# Mutating a nanobody against a DUF3630 family protein

The target, a DUF3630 family protein from Gammaproteobacteria: MNVIYKDERRENGAVKYHVNGLEDSEFFDTLVAFLVKQYNAEIIMRSDGITSRVWQLKINDEILTLEHQEDIGNCFYSNTPAGDSALMQTIASDLESRLKDVPYE

The starting nanobody and first template, numbered sequentially like the target: QVQLVETGGGSVQAGDSLTLSCAASERLGSLYAVGWYRQVPGKEREPVAALRLFDSGTNYADSVEGRFTISRDNAKNTMYLRMSSLKPEDTAVYYCAAIKISLVDPPRYYWGQGTQVTVSS

Computed backbone of the complex, before any changes:
Amino acid sequence: MNVIYKDERRENGAVKYHVNGLEDSEFFDTLVAFLVKQYNAEIIMRSDGITSRVWQLKINDEILTLEHQEDIGNCFYSNTPAGDSALMQTIASDLESRLKDVPYE
Amino acid sequence: QVQLVETGGGSVQAGDSLTLSCAASERLGSLYAVGWYRQVPGKEREPVAALRLFDSGTNYADSVEGRFTISRDNAKNTMYLRMSSLKPEDTAVYYCAAIKISLVDPPRYYWGQGTQVTVSS
Repeated sequence: MNVIYKDERRENGAVKYHVNGLEDSEFFDTLVAFLVKQYNAEIIMRSDGITSRVWQLKINDEILTLEHQEDIGNCFYSNTPAGDSALMQTIASDLESRLKDVPYE
Repeated sequence: QVQLVETGGGSVQAGDSLTLSCAASERLGSLYAVGWYRQVPGKEREPVAALRLFDSGTNYADSVEGRFTISRDNAKNTMYLRMSSLKPEDTAVYYCAAIKISLVDPPRYYWGQGTQVTVSS
């Protein structure tokens, strides 16, 4: 039912936040623009492959990784040693609210 | 750019059923929402039914609720409008629409060419 969902914590301990649907690379660009505009994110690393994109964005003192995988979609997670943060939870809640509030009639 | 193609329109009698189809040029999973609108000559295009793709939430115009059903088939990149208990008042050109979301700008709408539905008494 949620637009943003967490997967089970597995490797390295990071909590990944997945976007349900909105699965293409264009929405990855939308997420980047959103983070830059709303959270003053600075893009610090870009890696664009044939089937995937992995970018790192700095927000204050934290680094967020944004990933796109063909036929899977878009996700983000914290690069902190704890694998999650209050910032990640705030971004996830903000996206959930915004994506649920778009008029579609 | 998302391209949409409607099919399935035609002439029927009051009380009949008809199903419209809309094929999309992109995977439905990349879209935020899809919907159906209709327009009678001389009037503004009005919403009929909408489907938000991530949670399958639906909206229907009051005049069609209980009679029309919006649905989708992701494997075929196609959405549908099943219209039952049709009335002469449902006569219109029906358009399918797709919505792409930007988060920083207003949503963008993409439209099909329209298909005529005519309901005779």

All structures and binding outcomes here are computed predictions, with no experiment behind them.

## Round 1: R52Y

Problem: Does the R52Y variant, mutated in CDR2, bind better or worse than the template?

Solution: Far worse; predicted binding drops sharply. R52 hydrogen-bonds to the backbone of target K100 and rests against target Y104. Tyrosine keeps only the Y104 contact, which suggests that the hydrogen bond matters. The template stays.

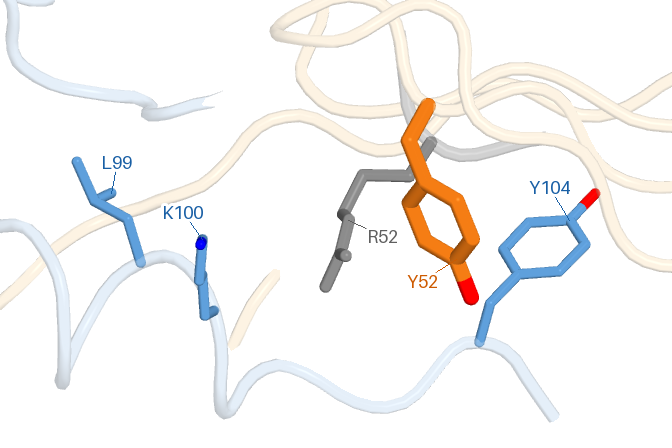
R52Y near target L99, K100 and Y104, with the old side chain gray, the new one orange and target residues blue. Only one of the repeated predictions is pictured each time, with dashes for its possible hydrogen bonds; a bond that most other predictions lack is treated as absent in the text.

## Round 2: G29I and I101L

Problem: How do G29I in CDR1 and I101L in CDR3 look for binding?

Solution: Poor; modelled binding deteriorates greatly. G29 pairs its backbone with those of target L22 and E23, whereas isoleucine leans on target E26. L101 loses target L22, the pose shifts, and binder R27 loses its salt bridge. The backbone pairing may need glycine's small size, though either mutation could be responsible.

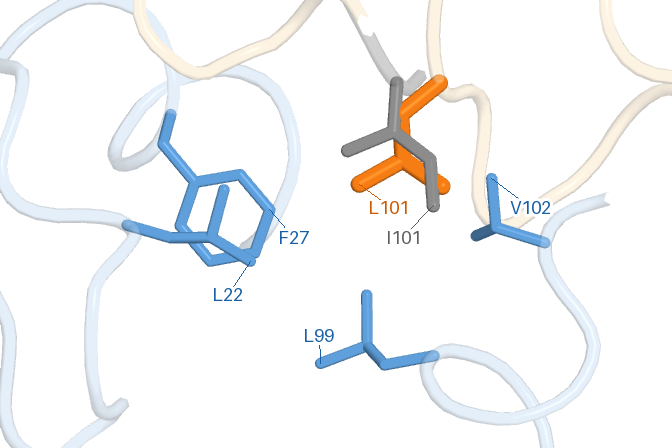
I101L among target L22, F27, L99 and V102.

## Round 3: Y32E and Y109W

Problem: In what direction, if any, would Y32E in CDR1 and Y109W in CDR3 move binding?

Solution: Steeply downward, by prediction. In the template, Y32 lies against target L22, L99 and V102, and Y109 hydrogen-bonds to the backbone of target E105. The variant cannot be placed reliably, so its contacts are unknown. A charge in a hydrophobic patch is one plausible cause.

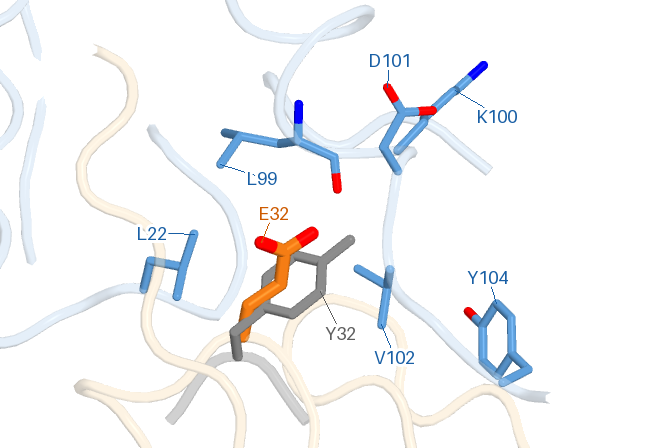
Y32E beside target L22, L99, V102 and Y104.

## Round 4: G57N and R108L

Problem: Are G57N in CDR2 and R108L in CDR3 favourable for binding?

Solution: Neutral; predicted binding is about the same. N57 hydrogen-bonds to target Y104, which glycine only grazes, while L108 gives up arginine's faint contact with target E26. Packing lost at binder F54 and V104 may offset the new bond. Neither mutation is kept.

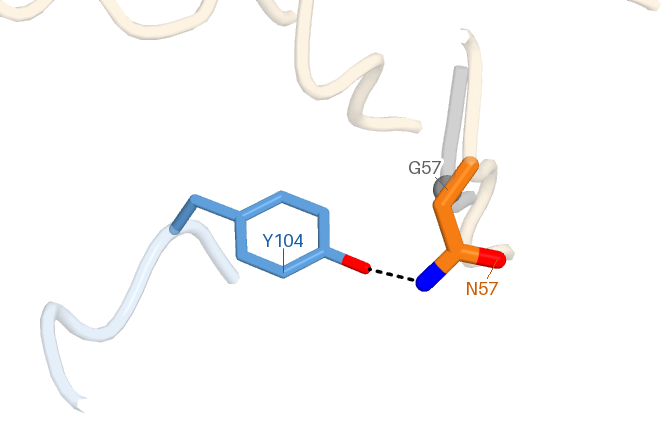
G57N next to target Y104.

## Round 5: G57R and I101V

Problem: Suppose we order the variant with G57R and I101V. Should we expect better or worse binding?

Solution: Better; predicted binding improves. In CDR2, R57 merely brushes target Y104, as glycine does. In CDR3, the smaller V101 meets the same hydrophobic target residues as isoleucine: L22, F27, L99 and V102. The contacts do not explain the gain. Both mutations enter the template.

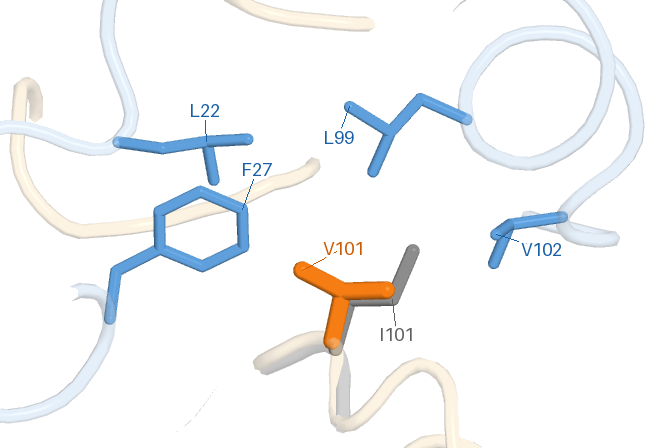
I101V among target L22, F27, L99 and V102.

## Round 6: L31V and Y32V

Problem: How does the CDR1 pair L31V and Y32V look?

Solution: Poor; computed binding is much weaker. Binder position 31 hardly reaches target L22 either way. V32 still meets target L22 and V102, but loses tyrosine's packing with L99 and Y104 and its bond to the L99 backbone. Binder R27 also loses its salt bridges. Valine is probably too short to replace the ring and hydroxyl.

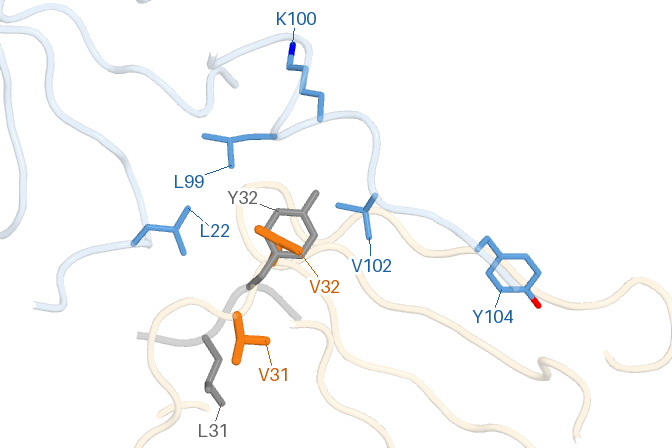
Y32V and L31V with target L22, L99, V102 and Y104.

## Round 7: L103V

Problem: Which way, if at all, does L103V in CDR3 move binding?

Solution: Upward, in the prediction. L103 touches target F27, T30, F34 and L99. Valine keeps the first three, trades L99 for target L31 and L95, and hydrogen-bonds to T30 through its backbone. Binder S102 now meets T30 too, so the shorter side chain seems to let the loop settle against the target's helices. L103V joins the template.

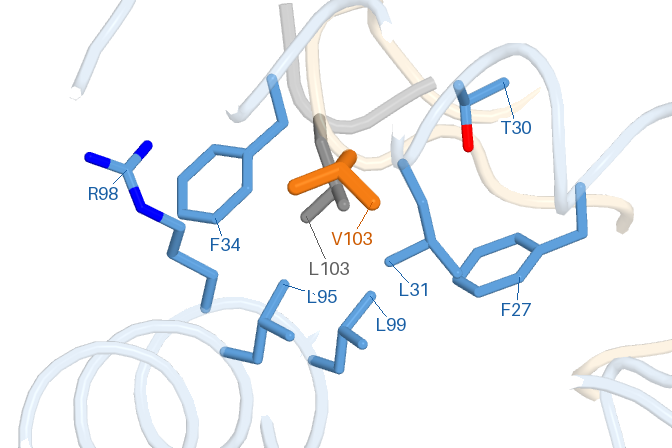
L103V among target F27, T30, L31, F34, L95 and L99.

## Round 8: N59S and V101N

Problem: Could you say whether N59S in CDR2 with V101N in CDR3 is favourable?

Solution: No, it is predicted to be strongly unfavourable. Binder position 59 stays at the fringe, near target Y104. V101 contacts target L22, F27 and V102, while asparagine contacts L99 and V102. Binder Y37 also lets go of target E105. A polar amide probably suits the hydrophobic patch badly, although the pair does not isolate it.

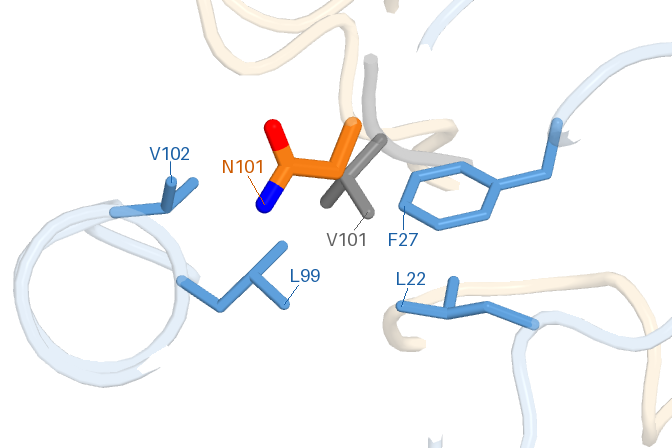
V101N among target L22, F27, L99 and V102.

## Round 9: A50K and F54Y

Problem: With A50K and F54Y in CDR2, does the nanobody bind better or worse?

Solution: Better; modelled binding improves. K50 rests on target Y104, as alanine does. Y54 retains phenylalanine's contacts with target N2 and V3 and its backbone bond to N20, adds packing with M1 and K100, and hydrogen-bonds to the target K100 backbone. The hydroxyl is a tempting explanation, but K50 may contribute. Both are carried forward.

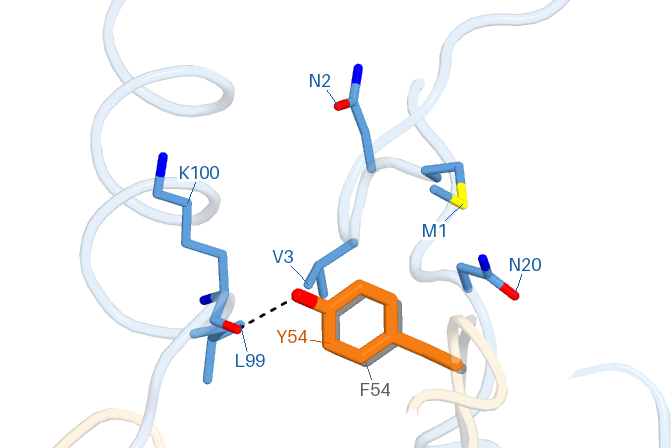
F54Y beside target M1, N2, V3, N20 and K100.

## Round 10: Y54D and K100Y

Problem: What is the outlook for Y54D in CDR2 with K100Y in CDR3?

Solution: Poor; predicted binding deteriorates severely. The pair removes both the ring covering the target's N-terminus and the salt bridges from binder K100 to target D24 and E26. No trustworthy pose emerges, and either loss could be the reason.

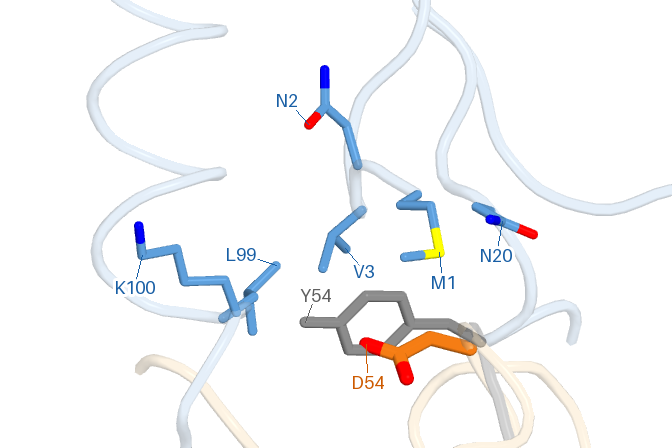
Y54D laid onto the template's pose, near target M1, N2, V3, N20 and K100.

## Round 11: E26N and P107L

Problem: In what direction would E26N in CDR1 and P107L in CDR3 take binding?

Solution: In neither; predicted binding stays put. Binder E26 sits near the like-charged target D24, while asparagine makes no lasting contact. L107 exchanges proline's contact with target V102 for Y104. Relieving the apparent repulsion brings no net benefit in this pair, and the template stands.

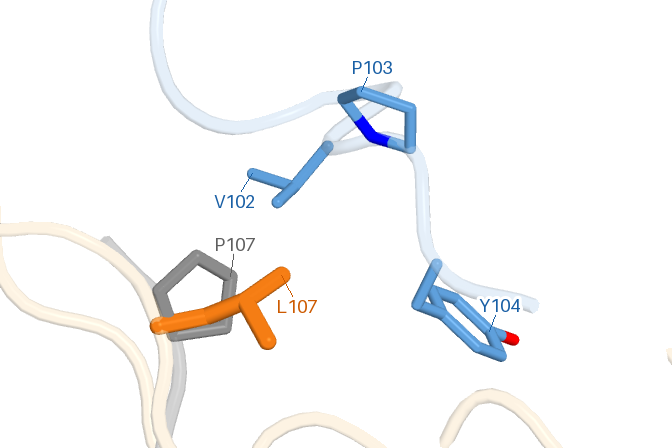
P107L near target V102, P103 and Y104.

## Round 12: Y32F

Problem: Is Y32F in CDR1 a favourable mutation?

Solution: No, unfavourable; computed binding falls. Phenylalanine preserves the ring's packing with target L22, V102 and Y104, but the hydrogen bonds to the backbone of target L99, K100 and V102 disappear. Since only the hydroxyl is removed, those bonds are the likely source of tyrosine's advantage.

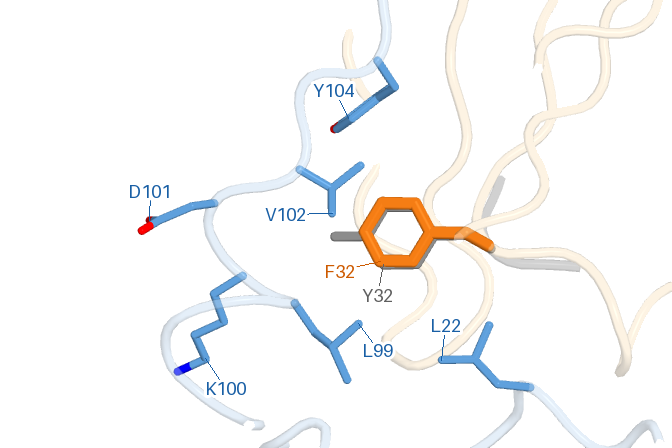
Y32F beside target L22, L99, K100, V102 and Y104.

## Round 13: L31K and R108Y

Problem: Would L31K in CDR1 with R108Y in CDR3 make a better or worse binder?

Solution: Much worse; predicted binding plunges. The variant has no dependable pose, yet in the template L31 only skims target L22, and R108 target E26. Such faint contacts do not account for the loss.

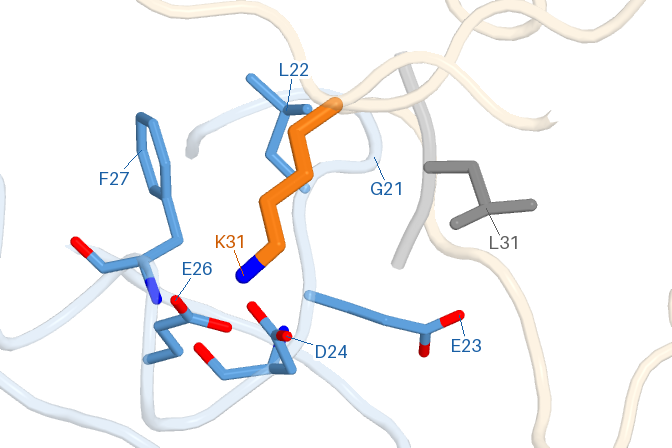
L31K laid onto the template's pose, near target L22, E23, D24, E26 and F27.

## Round 14: R27Y and R52Y

Problem: How do R27Y in CDR1 and R52Y in CDR2 look together?

Solution: Poor; modelled binding is far weaker. R27 forms salt bridges with target E23 and D71, whereas Y27 scarcely reaches E23. Y52 settles on target Y104, giving up arginine's salt bridge to D101 and its bond to the target K100 backbone. Binder R57 picks up D101, apparently without making up for the lost arginines.

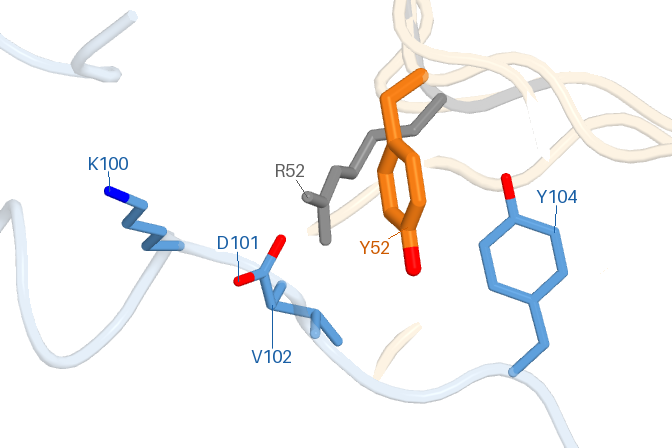
R52Y near target K100, D101, V102 and Y104.

## Round 15: K100R and Y109N

Problem: Where do the CDR3 mutations K100R and Y109N move binding?

Solution: Nowhere much; predicted binding holds level. R100 keeps lysine's salt bridges to target D24 and E26, so either positive residue seems to serve. N109 loses tyrosine's packing with target Y104 and its bond to the E105 backbone. Those contacts may be dispensable, unless arginine compensates. The template is unchanged.

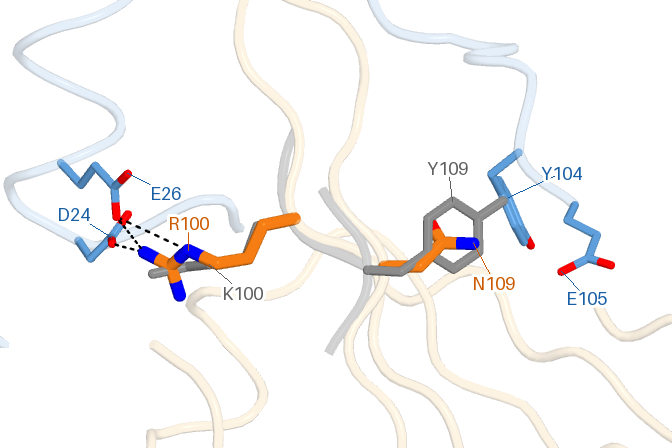
K100R and Y109N with target D24, E26, Y104 and E105.

## Round 16: R27K

Problem: Would you call R27K in CDR1 favourable?

Solution: Neutral, predicted neither to help nor to harm. Of arginine's salt bridges to target E23 and D71, lysine retains the one to D71. A positive charge reaching this acidic area appears sufficient. The template keeps R27.

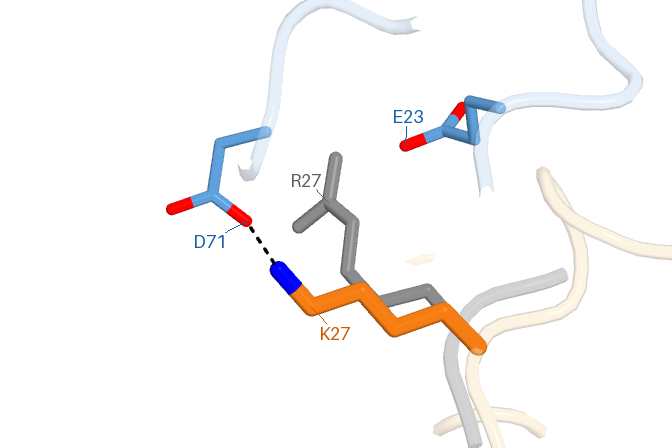
R27K near target E23 and D71.

## Round 17: L31R and V103F

Problem: If we order L31R in CDR1 with V103F in CDR3, is binding better or worse?

Solution: Worse; expected binding drops a long way. V103 nestles among target F27, T30, L31, F34 and L95, while binder L31 only grazes target L22. The variant's placement is too uncertain to read contacts from. Phenylalanine may overfill the pocket, but L31R cannot be cleared, since every pair that alters binder L31 fares badly.

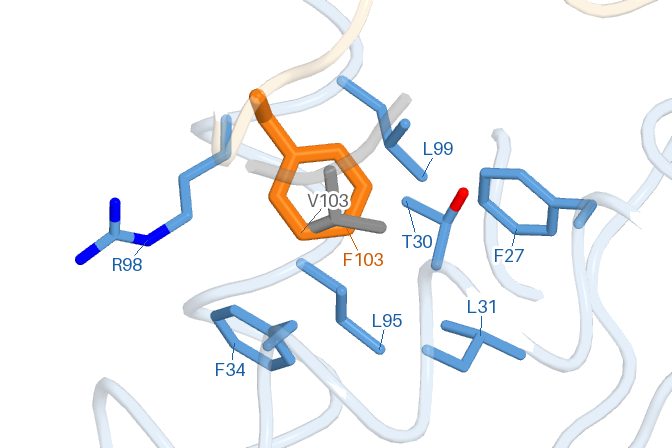
V103F among target F27, T30, L31, F34 and L95.

## Round 18: R52Y

Problem: How does R52Y alone look in the present template's CDR2?

Solution: Poor; predicted binding deteriorates. Tyrosine again lies against target Y104, forfeiting the D101 salt bridge and the bond to the target K100 backbone. Binder Y32 and Y54 lose their bonds to that backbone too, so arginine may help organize a shared network.

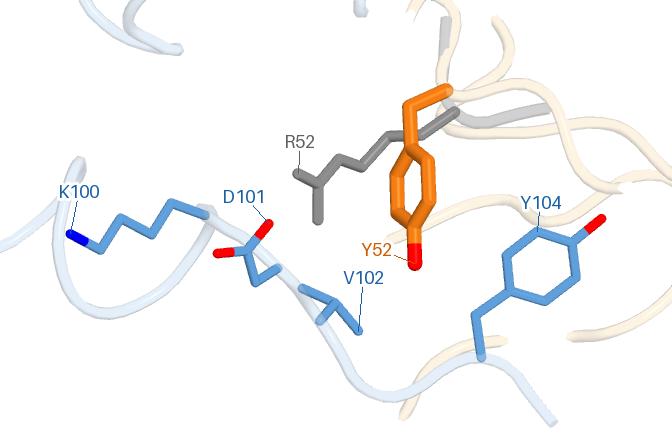
R52Y beside target K100, D101, V102 and Y104.

## Round 19: V104L

Problem: In what direction, if any, does V104L in CDR3 shift binding?

Solution: None to speak of; computed binding stays put. Valine touches target A33 and F34, and leucine touches F34 and K37. This helix surface seems to accept either aliphatic side chain. The template keeps V104.

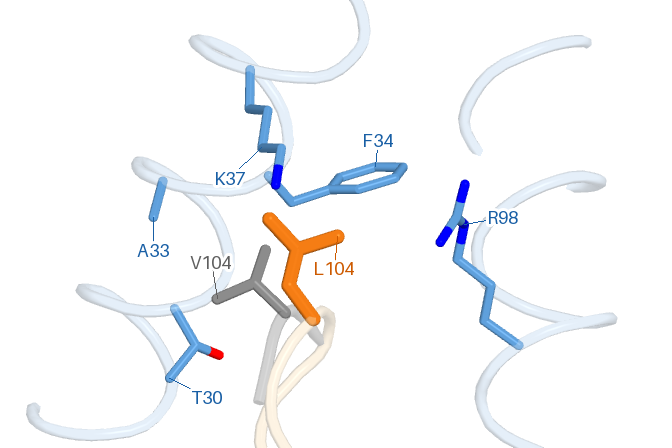
V104L near target A33, F34 and K37.

## What this target wants

The best design carries A50K, F54Y, G57R, I101V and L103V. It is predicted to bind far better than the start, with a confidently modelled interface.

Its sequence: QVQLVETGGGSVQAGDSLTLSCAASERLGSLYAVGWYRQVPGKEREPVAKLRLYDSRTNYADSVEGRFTISRDNAKNTMYLRMSSLKPEDTAVYYCAAIKVSVVDPPRYYWGQGTQVTVSS

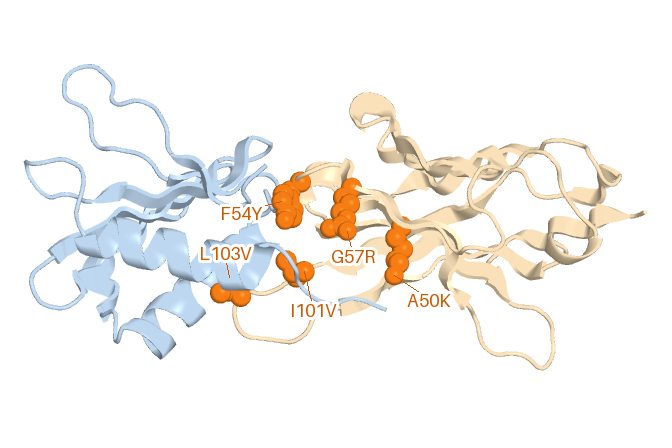
The final complex, with the target pale blue, the binder pale orange and side chains that differ from the start as orange spheres.

The predictions favour compact hydrophobic side chains in CDR3. Valine at binder position 103 fits between the target's helices, and valine at 101, adopted alongside G57R, covers target L22 and V102. Binder position 104 accepts valine or leucine.

They also favour hydrogen-bond donors facing the target backbone from L99 to V102. Single mutations support tyrosine at binder position 32 and arginine at 52, while tyrosine at 54 shares its evidence with A50K. The target's acidic residues appear to want positive partners, either lysine or arginine, at binder positions 27 and 100.

By the same predictions, avoid removing the binder's Y32 hydroxyl or putting tyrosine at 52. Paired mutations warn, less conclusively, against bulk at 29 or 103, a polar residue at 101, an acid at 32 or 54, losing the charge at 27 or 100, and replacing binder L31.